# Minibinder design against an Actinomycetes methyltransferase

Target methyltransferase: MTRIISGHAGSLSLRTPGPKTRPTSDRVREAWFSKLDANNALEGARVLDLYAGSGALGLEAASRGAAVVTMVEDHPGAISAITANIAAIANTLPHNPVLGAPQAQVVTFLRGTPTSRYDLVFIDPPYELASSLVDNVVTELLPWLAPGAWVMIERSTRSEPPQWPEGLTPLDAKKYGETTLYFAGA

Starting binder: MSEREEFFERRFREYVEALEKAGPNDFPLALDFYNFLFTLPEPERRKYWRKDIEARAKIKAARQ

Predicted starting complex, target first:
Amino acid sequence: MTRIISGHAGSLSLRTPGPKTRPTSDRVREAWFSKLDANNALEGARVLDLYAGSGALGLEAASRGAAVVTMVEDHPGAISAITANIAAIANTLPHNPVLGAPQAQVVTFLRGTPTSRYDLVFIDPPYELASSLVDNVVTELLPWLAPGAWVMIERSTRSEPPQWPEGLTPLDAKKYGETTLYFAGA
Amino acid sequence: MSEREEFFERRFREYVEALEKAGPNDFPLALDFYNFLFTLPEPERRKYWRKDIEARAKIKAARQ
């Protein structure tokens, strides 16, 4: 069972889409969000959570003060879980963030006309997704980024590192056992 | 109130009226307002961000 770690909704248990969902450990999520907090990246931010799963990353950002969170998933089970989790968190968030879960394939969503610009983007695709497809997602993301945006990619440590397009500067990569988090800035 | 401030207040009032009909959690409507909000310079952006938080809370409370 995945849970919110900190913020206004700390300790809230999240529904998951099903048994095939790979949970990101609390340790990995805390390390990522501690970095974001240290850089004041969360309060008032517009957040895009691609391959959102249960919405754990996006909803953690909401719990920590994000103003807008868009959680993109294509699987109906994931959308159902995200919708239930939004309802569960709603009464705990005094800053009353704007939370949504558009159902779409990620690349299809990104090829649409950007209707917002995002300050913080999470990309946590299934490990079996080819690295070249992840690189394509990052390229398609460029028109959706606000100046100074941060992009994080979570991958298996065994995957090839992402190739960042022009417009994104690699900032860091942190290994956590079988998982590596990659950071870049716009 | 300046003409610019009147425009911002009208845009916000229309948004709140739309939320009252659609519900305080209508995501496409709120996202559209936030796209407008993020074109505003400070301090107007922060002002209307706070006003939105308060308005949606009031709509939620009234609908309980």
């Amino acid at each position: 069972m995945t849970r919110i770690i900190s913020g206004h909704a700390g300790s809230l248990s999240l529904r998951t889409p099903g048994p095939k969902t790979r949970p990101t450990s609390d340790r990995v999520r805390e390390a990522w969000f501690s970095k974001l907090d240290a850089n004041n990246a969360l309060e008032g931010a517009r957040v895009l959570d691609l391959y959102a799963g249960s919405g754990a990353l996006g909803l953690e950002a909401a719990s920590r003060g994000a103003a807008v969170v868009t959680m993109v998933e294509d699987h109906p089970g994931a959308i159902s879980a995200i919708t239930a989790n939004i309802a569960a968190i709603a009464n705990t968030l005094p800053h009353n963030p704007v939370l949504g879960a558009p159902q779409a394939q990620v690349v299809t969503f990104l090829r649409g006309t950007p209707t917002s610009r995002y300050d913080l983007v999470f990309i946590d695709p299934p490990y079996e997704l080819a690295s070249s497809l992840v690189d394509n997602v990052v390229t398609e993301l460029l028109p959706w980024l606000a100046p100074g945006a941060w992009v994080m990619i979570e991958r298996s440590t065994r995957s090839e590192p992402p190739q960042w397009p022009e417009g994104l500067t690699p900032l860091d990569a942190k290994k956590y056992g079988e998982t590596t988090l990659y950071f870049a800035g716009a | 109130m300046s003409e610019r401030e009147e425009f911002f207040e009208r845009r916000f009032r229309e948004y709140v009226e739309a939320l009252e009909k659609a519900g305080p959690n209508d995501f496409p409507l709120a996202l559209d307002f936030y796209n407008f909000l993020f074109t505003l310079p400070e301090p107007e952006r922060r002002k209307y961000w706070r006003k939105d938080i308060e308005a949606r809370a009031k709509i939620k409370a009234a609908r309980q």

All structures and binding effects described here are computed predictions, not measurements.

## Trial 1

D52F and R56H alter helix 3 of the binder, where D52 has no stable target contact and R56 lies against target N96, hydrogen-bonding to its backbone. The pair is predicted to be strongly deleterious. No reliable binding pose emerges. Histidine may be too short to keep the hydrogen bond, although D52F could also contribute.

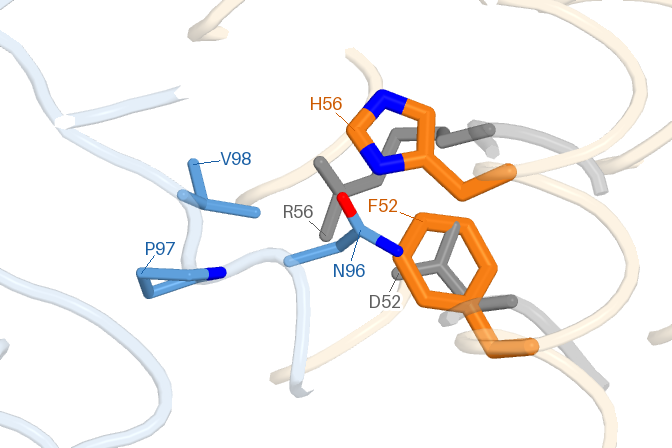
R56H and D52F near target N96, P97 and V98, with old side chains gray, new ones orange and target residues blue. Dashes in these pictures mark polar contacts in a single prediction; the text goes by what most predictions agree on, which may be fewer bonds.

## Trial 2

L31Y replaces a helix 2 leucine resting on target S116, and K60R a helix 3 lysine hydrogen-bonded to target N96. Predicted binding is much weaker, and the binder's placement becomes uncertain. Both new side chains are larger, so crowding at either site is plausible.

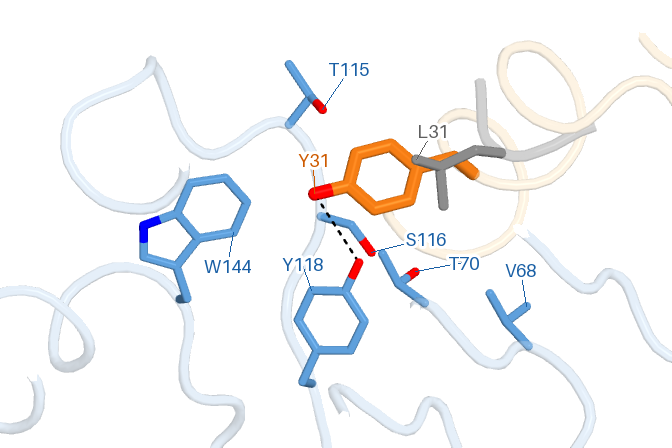
L31Y beside target T115, S116 and Y118.

## Trial 3

Here L31Y is paired with F27H. In the parent sequence, L31 touches target S116, while F27, also in helix 2, covers target strand residues T70, V98, L99 and G100. The combination is predicted to be highly deleterious and yields no dependable complex. Polar histidine probably suits this largely nonpolar patch poorly, but its effect cannot be separated from that of L31Y.

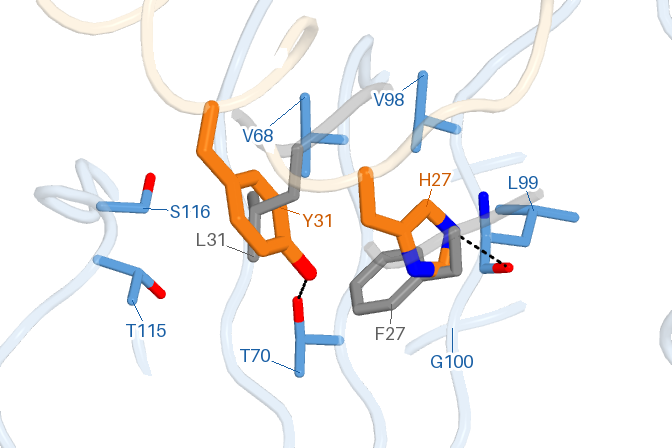
F27H and L31Y with target T70, V98, L99, G100 and S116.

## Trial 4

W49M puts a flexible methionine in place of a helix 3 tryptophan that sits against target G44 and A67. The change is predicted to be beneficial and enters the parent sequence. M49 only grazes target A67, while binder I53 gains contact with target N96. Removing the bulky ring may let the helix settle better against that target loop.

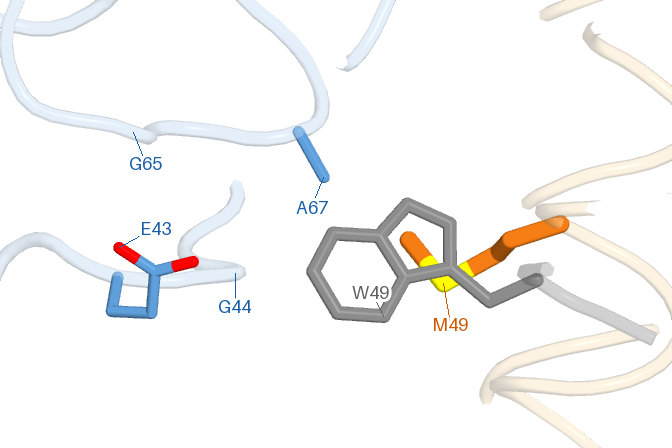
W49M next to target G44 and A67.

## Trial 5

F27N and Y34F change two binder aromatics: F27 lies over target T70 and V98 to G100, and Y34 meets target V68 and V98. Predicted binding is far weaker, with no well-defined pose. Y34F removes only a hydroxyl, whereas F27N removes a whole hydrophobic ring, making it the likelier cause, though neither is tested alone.

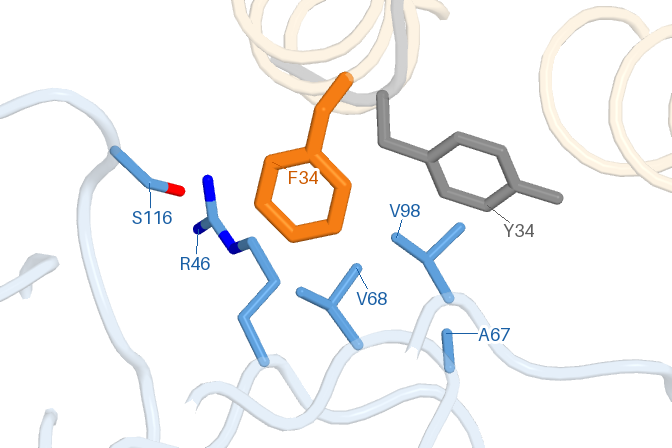
Y34F overlaid on the parent's pose, near target V68 and V98.

## Trial 6

N25D affects a binder loop residue without a steady partner, and I53V shortens a helix 3 side chain touching target H95 and N96. Together they give stronger predicted binding, and both are carried forward. D25 forms no lasting contact, and V53 touches only N96. The contacts do not explain the gain or show which change supplies it.

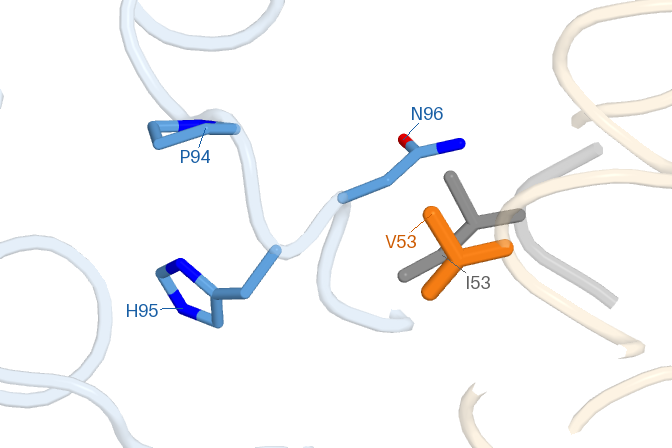
I53V alongside target P94, H95 and N96.

## Trial 7

The single change F38H swaps the helix 2 ring that leans on target R46. It is predicted to be strongly deleterious. H38 still touches R46, and binder K60 even gains a hydrogen bond to target N96. Phenylalanine may be the better partner because it is more hydrophobic and generally makes stronger cation–π interactions with arginine. Keeping a contact does not guarantee keeping its value.

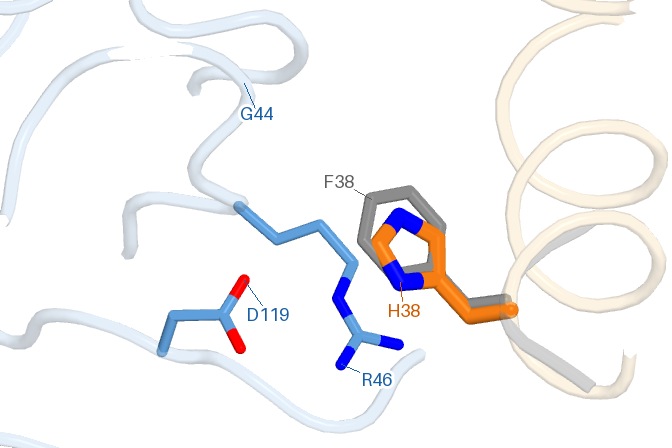
F38H with target G44, R46 and D119.

## Trial 8

This trial combines A30R, L31A, V53Y and K60A. Binder A30 touches target V98, L31 meets target T115 and S116, and V53 rests on target N96, which K60 only brushes. Predicted binding is much weaker, and no convincing pose remains. Arginine and tyrosine may overfill sites suited to small residues, while L31A may leave a gap.

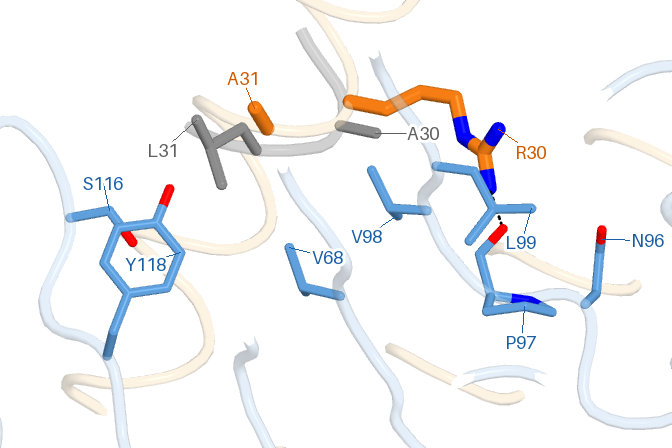
A30R and L31A near target V98 and S116.

## Trial 9

F27Q, A30L, N35Q and R56Q come together. Binder F27 and A30 share the patch around target V98, N35 hydrogen-bonds to target S116 and the T115 backbone, and R56 hydrogen-bonds to target N96. The set is predicted to be severely deleterious, leaving the binder without a reliable placement. Nonpolar packing and hydrogen-bond geometry may both suffer, so no single change can be blamed.

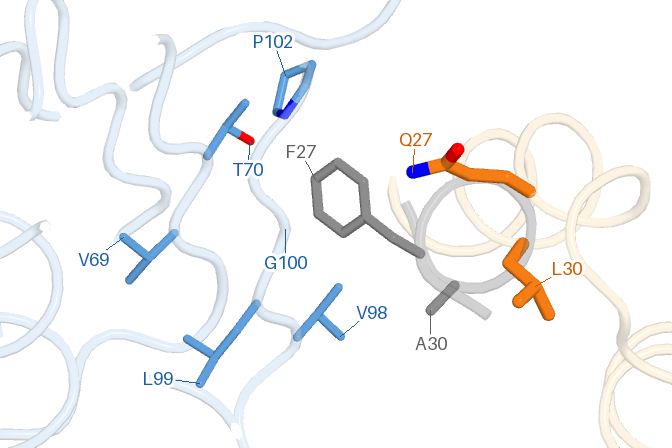
F27Q and A30L superimposed on the parent's pose, by target T70, V98, L99 and G100.

## Trial 10

F27S, L31F and F38Q accompany the reversion M49W. On the target, the old residues respectively touch the V98 patch, T115 and S116, R46 and, faintly, A67. Far weaker binding is predicted, with no trustworthy pose. The starting binder docks with W49 present, which points toward the helix 2 changes, two of which remove aromatic contacts.

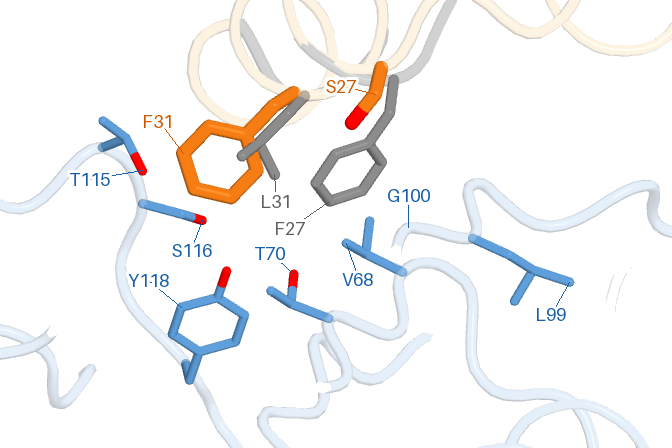
F27S and L31F overlaid on the parent's pose, near target T70, L99, T115 and S116.

## Trial 11

L31R alone replaces the binder leucine lying against target T115 and S116. The prediction is strongly deleterious. This one change is enough to lose a defined pose, suggesting that the site needs leucine's compact, nonpolar shape and cannot accommodate a long, charged side chain. A need for close fit would also agree with the earlier variants containing alanine or aromatics here.

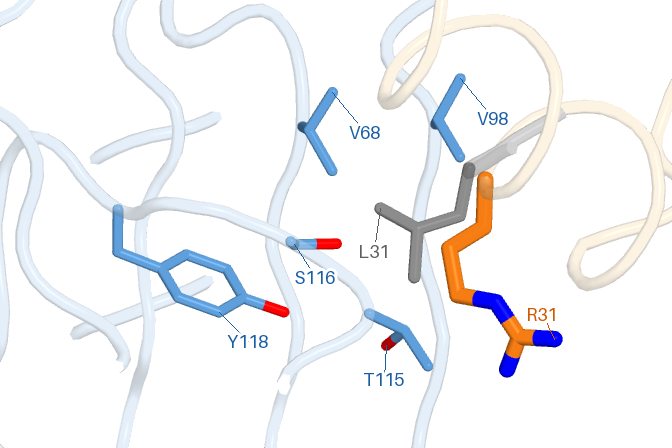
L31R among target V68, T115, S116 and Y118.

## Trial 12

L31F and N35S both concern target T115 and S116, which binder L31 contacts and N35 holds through hydrogen bonds. Predicted binding is again much weaker, and the complex is poorly defined. Phenylalanine may crowd this target loop, and serine may be too short to reproduce asparagine's bonds.

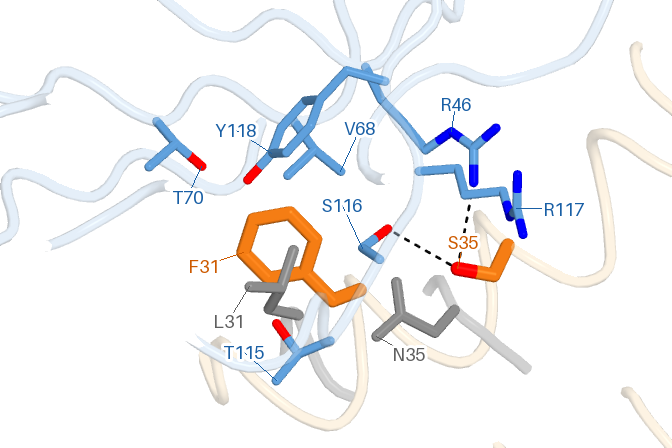
L31F and N35S beside target T115, S116, R117 and Y118.

## Trial 13

The changes are F27L, F38E, R56Y and A57R. Binder F27 covers the target's V98 patch, F38 meets target R46, and R56 hydrogen-bonds to target N96, which A57 scarcely reaches. They are predicted to be highly deleterious as a group. No credible pose results, despite the possibility of pairing E38 with R46. The loss of two aromatic contacts and arginine's hydrogen bonds is a plausible reason.

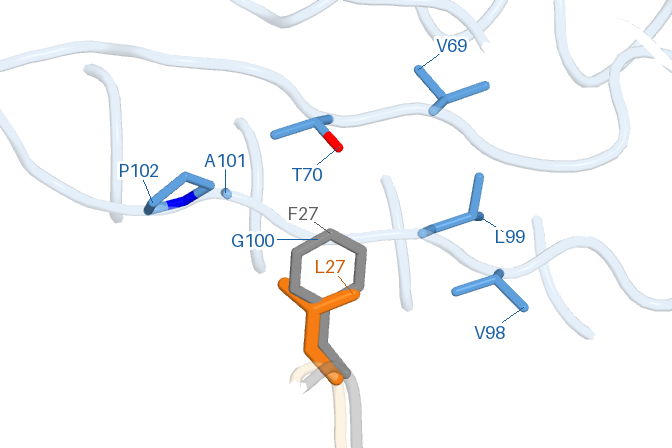
F27L placed on the parent's pose, with target T70, V98, L99 and G100.

## Trial 14

E42P replaces a glutamate near the start of binder helix 3 that has no persistent target contact. Predicted binding is stronger, and P42 joins the parent sequence. The proline makes no steady contact either, so the benefit is presumably indirect. Sitting between binder P41 and P43, it may stiffen the entry to the helix.

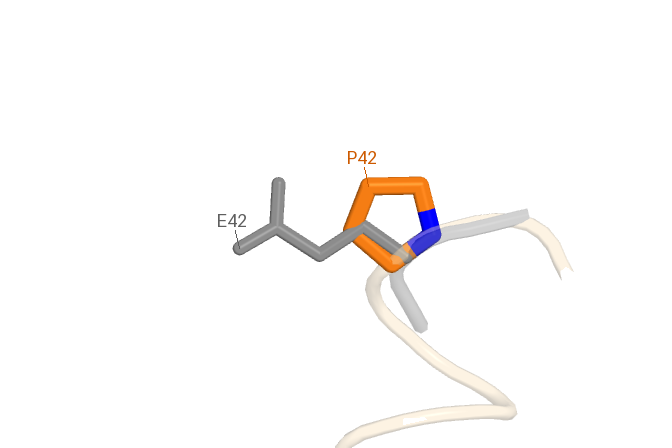
E42P, with no target residue close enough to show.

## Trial 15

R56Q and K60Q remove two positive charges from binder helix 3. R56 hydrogen-bonds to both the backbone and side chain of target N96, while K60 has no stable contact in this parent sequence. The pair is predicted to be strongly deleterious, and the pose becomes unreliable. Losing arginine's reach and multiple hydrogen-bond donors seems the likelier cause, though K60Q may contribute.

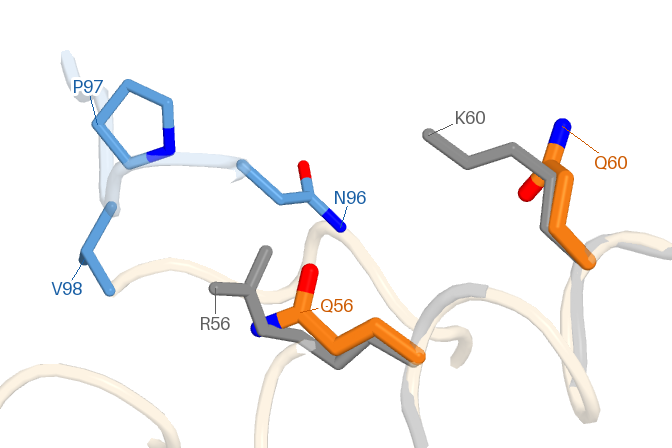
R56Q and K60Q superimposed on the parent's pose, near target N96, P97 and V98.

## Trial 16

R50K exchanges one basic residue for another at a helix 3 position with no regular target partner. It is predicted to be neutral, so the parent sequence stays as it is. K50 likewise forms no lasting contact, and a conservative swap outside the interface probably disturbs little.

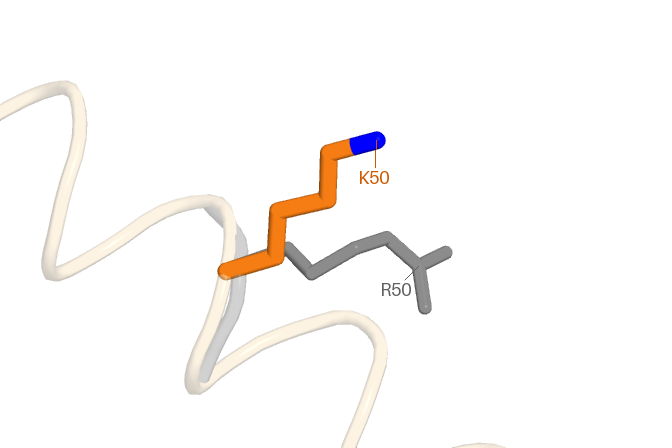
R50K, with no target residue within drawing range.

## Trial 17

R50K returns with three changes in binder helix 1: F7E, F8Y and A22S. None of the old residues consistently touches the target. The combination is predicted to be beneficial, and all four changes are kept. The new residues also lack steady contacts, leaving the gain unexplained. Since R50K alone is predicted to be neutral, the helix 1 changes probably matter, perhaps through the binder's fold or charge.

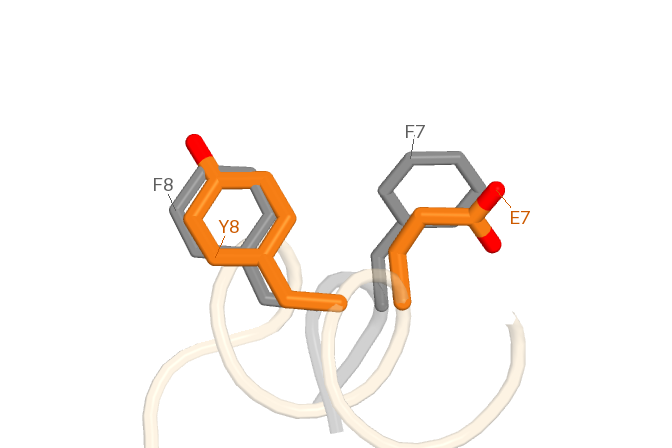
F7E and F8Y, with no target residue near enough to appear.

## Trial 18

F27H, L31D, Y34F and N35A run along binder helix 2. F27 and Y34 lie on the target strands around V98, while L31 and N35 engage target T115 and S116. Predicted binding is far weaker, without a dependable pose. Polar replacements at 27 and 31 and the loss of N35's hydrogen bonds could each contribute.

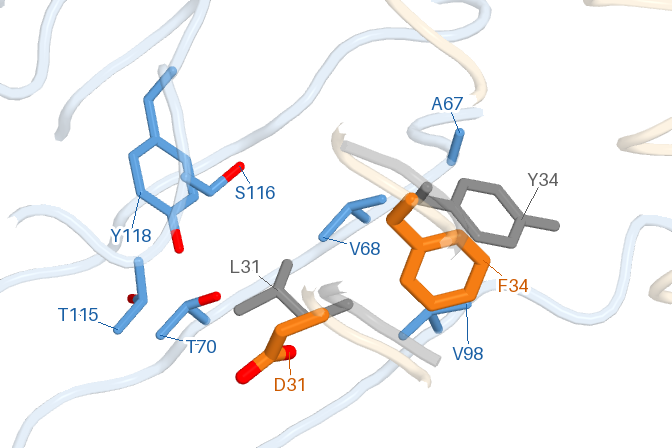
L31D and Y34F overlaid on the parent's pose, by target V68, V98, T115 and S116.

## Final design and what the predictions favor

The best design comes from trial 17 and carries F7E, F8Y, A22S, N25D, E42P, W49M, R50K and I53V. Its predicted binding is much stronger than that of the starting binder, and its interface is modelled with confidence.

Final binder: MSEREEEYERRFREYVEALEKSGPDDFPLALDFYNFLFTLPPPERRKYMKKDVEARAKIKAARQ

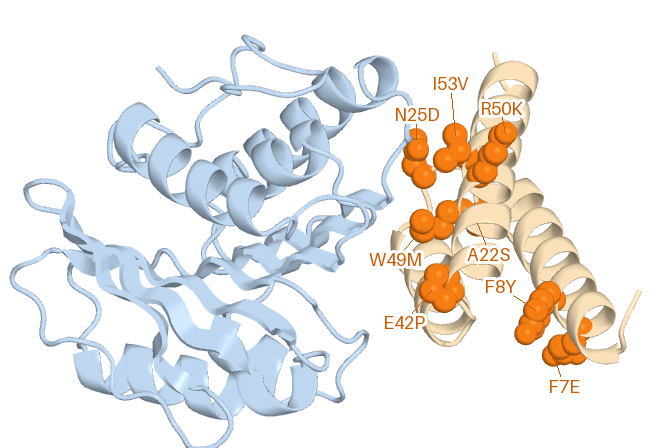
The final complex, with the target pale blue, the binder pale orange and side chains that differ from the start as orange spheres.

The predictions favor a mostly nonpolar helix 2 face. Aromatic F27 covers target T70 and V98 to G100, small A30 meets V98, and aromatic Y34 spans V68 and V98. Aliphatic L31 and hydrogen-bonding N35 hold target T115 and S116, while F38 sets a hydrophobic ring against target R46. The evidence is clearest for L31 and F38, each changed alone; the others are changed only in combination.

On helix 3, the predictions favor a long hydrogen-bond donor, R56, at target N96, and a compact hydrophobic residue, V53, which touches target H95 and N96 in the final model. Methionine is preferred to tryptophan at binder position 49. Binder K60 ends up hydrogen-bonded to target N91, but its shifting contacts suggest a secondary role.

The changes to avoid are arginine at binder position 31 and histidine at 38 and, less certainly, any replacement of F27, L31, N35 or R56. The predicted gains come from variants that preserve these anchors while trimming side chains on helix 3 or changing residues outside the interface.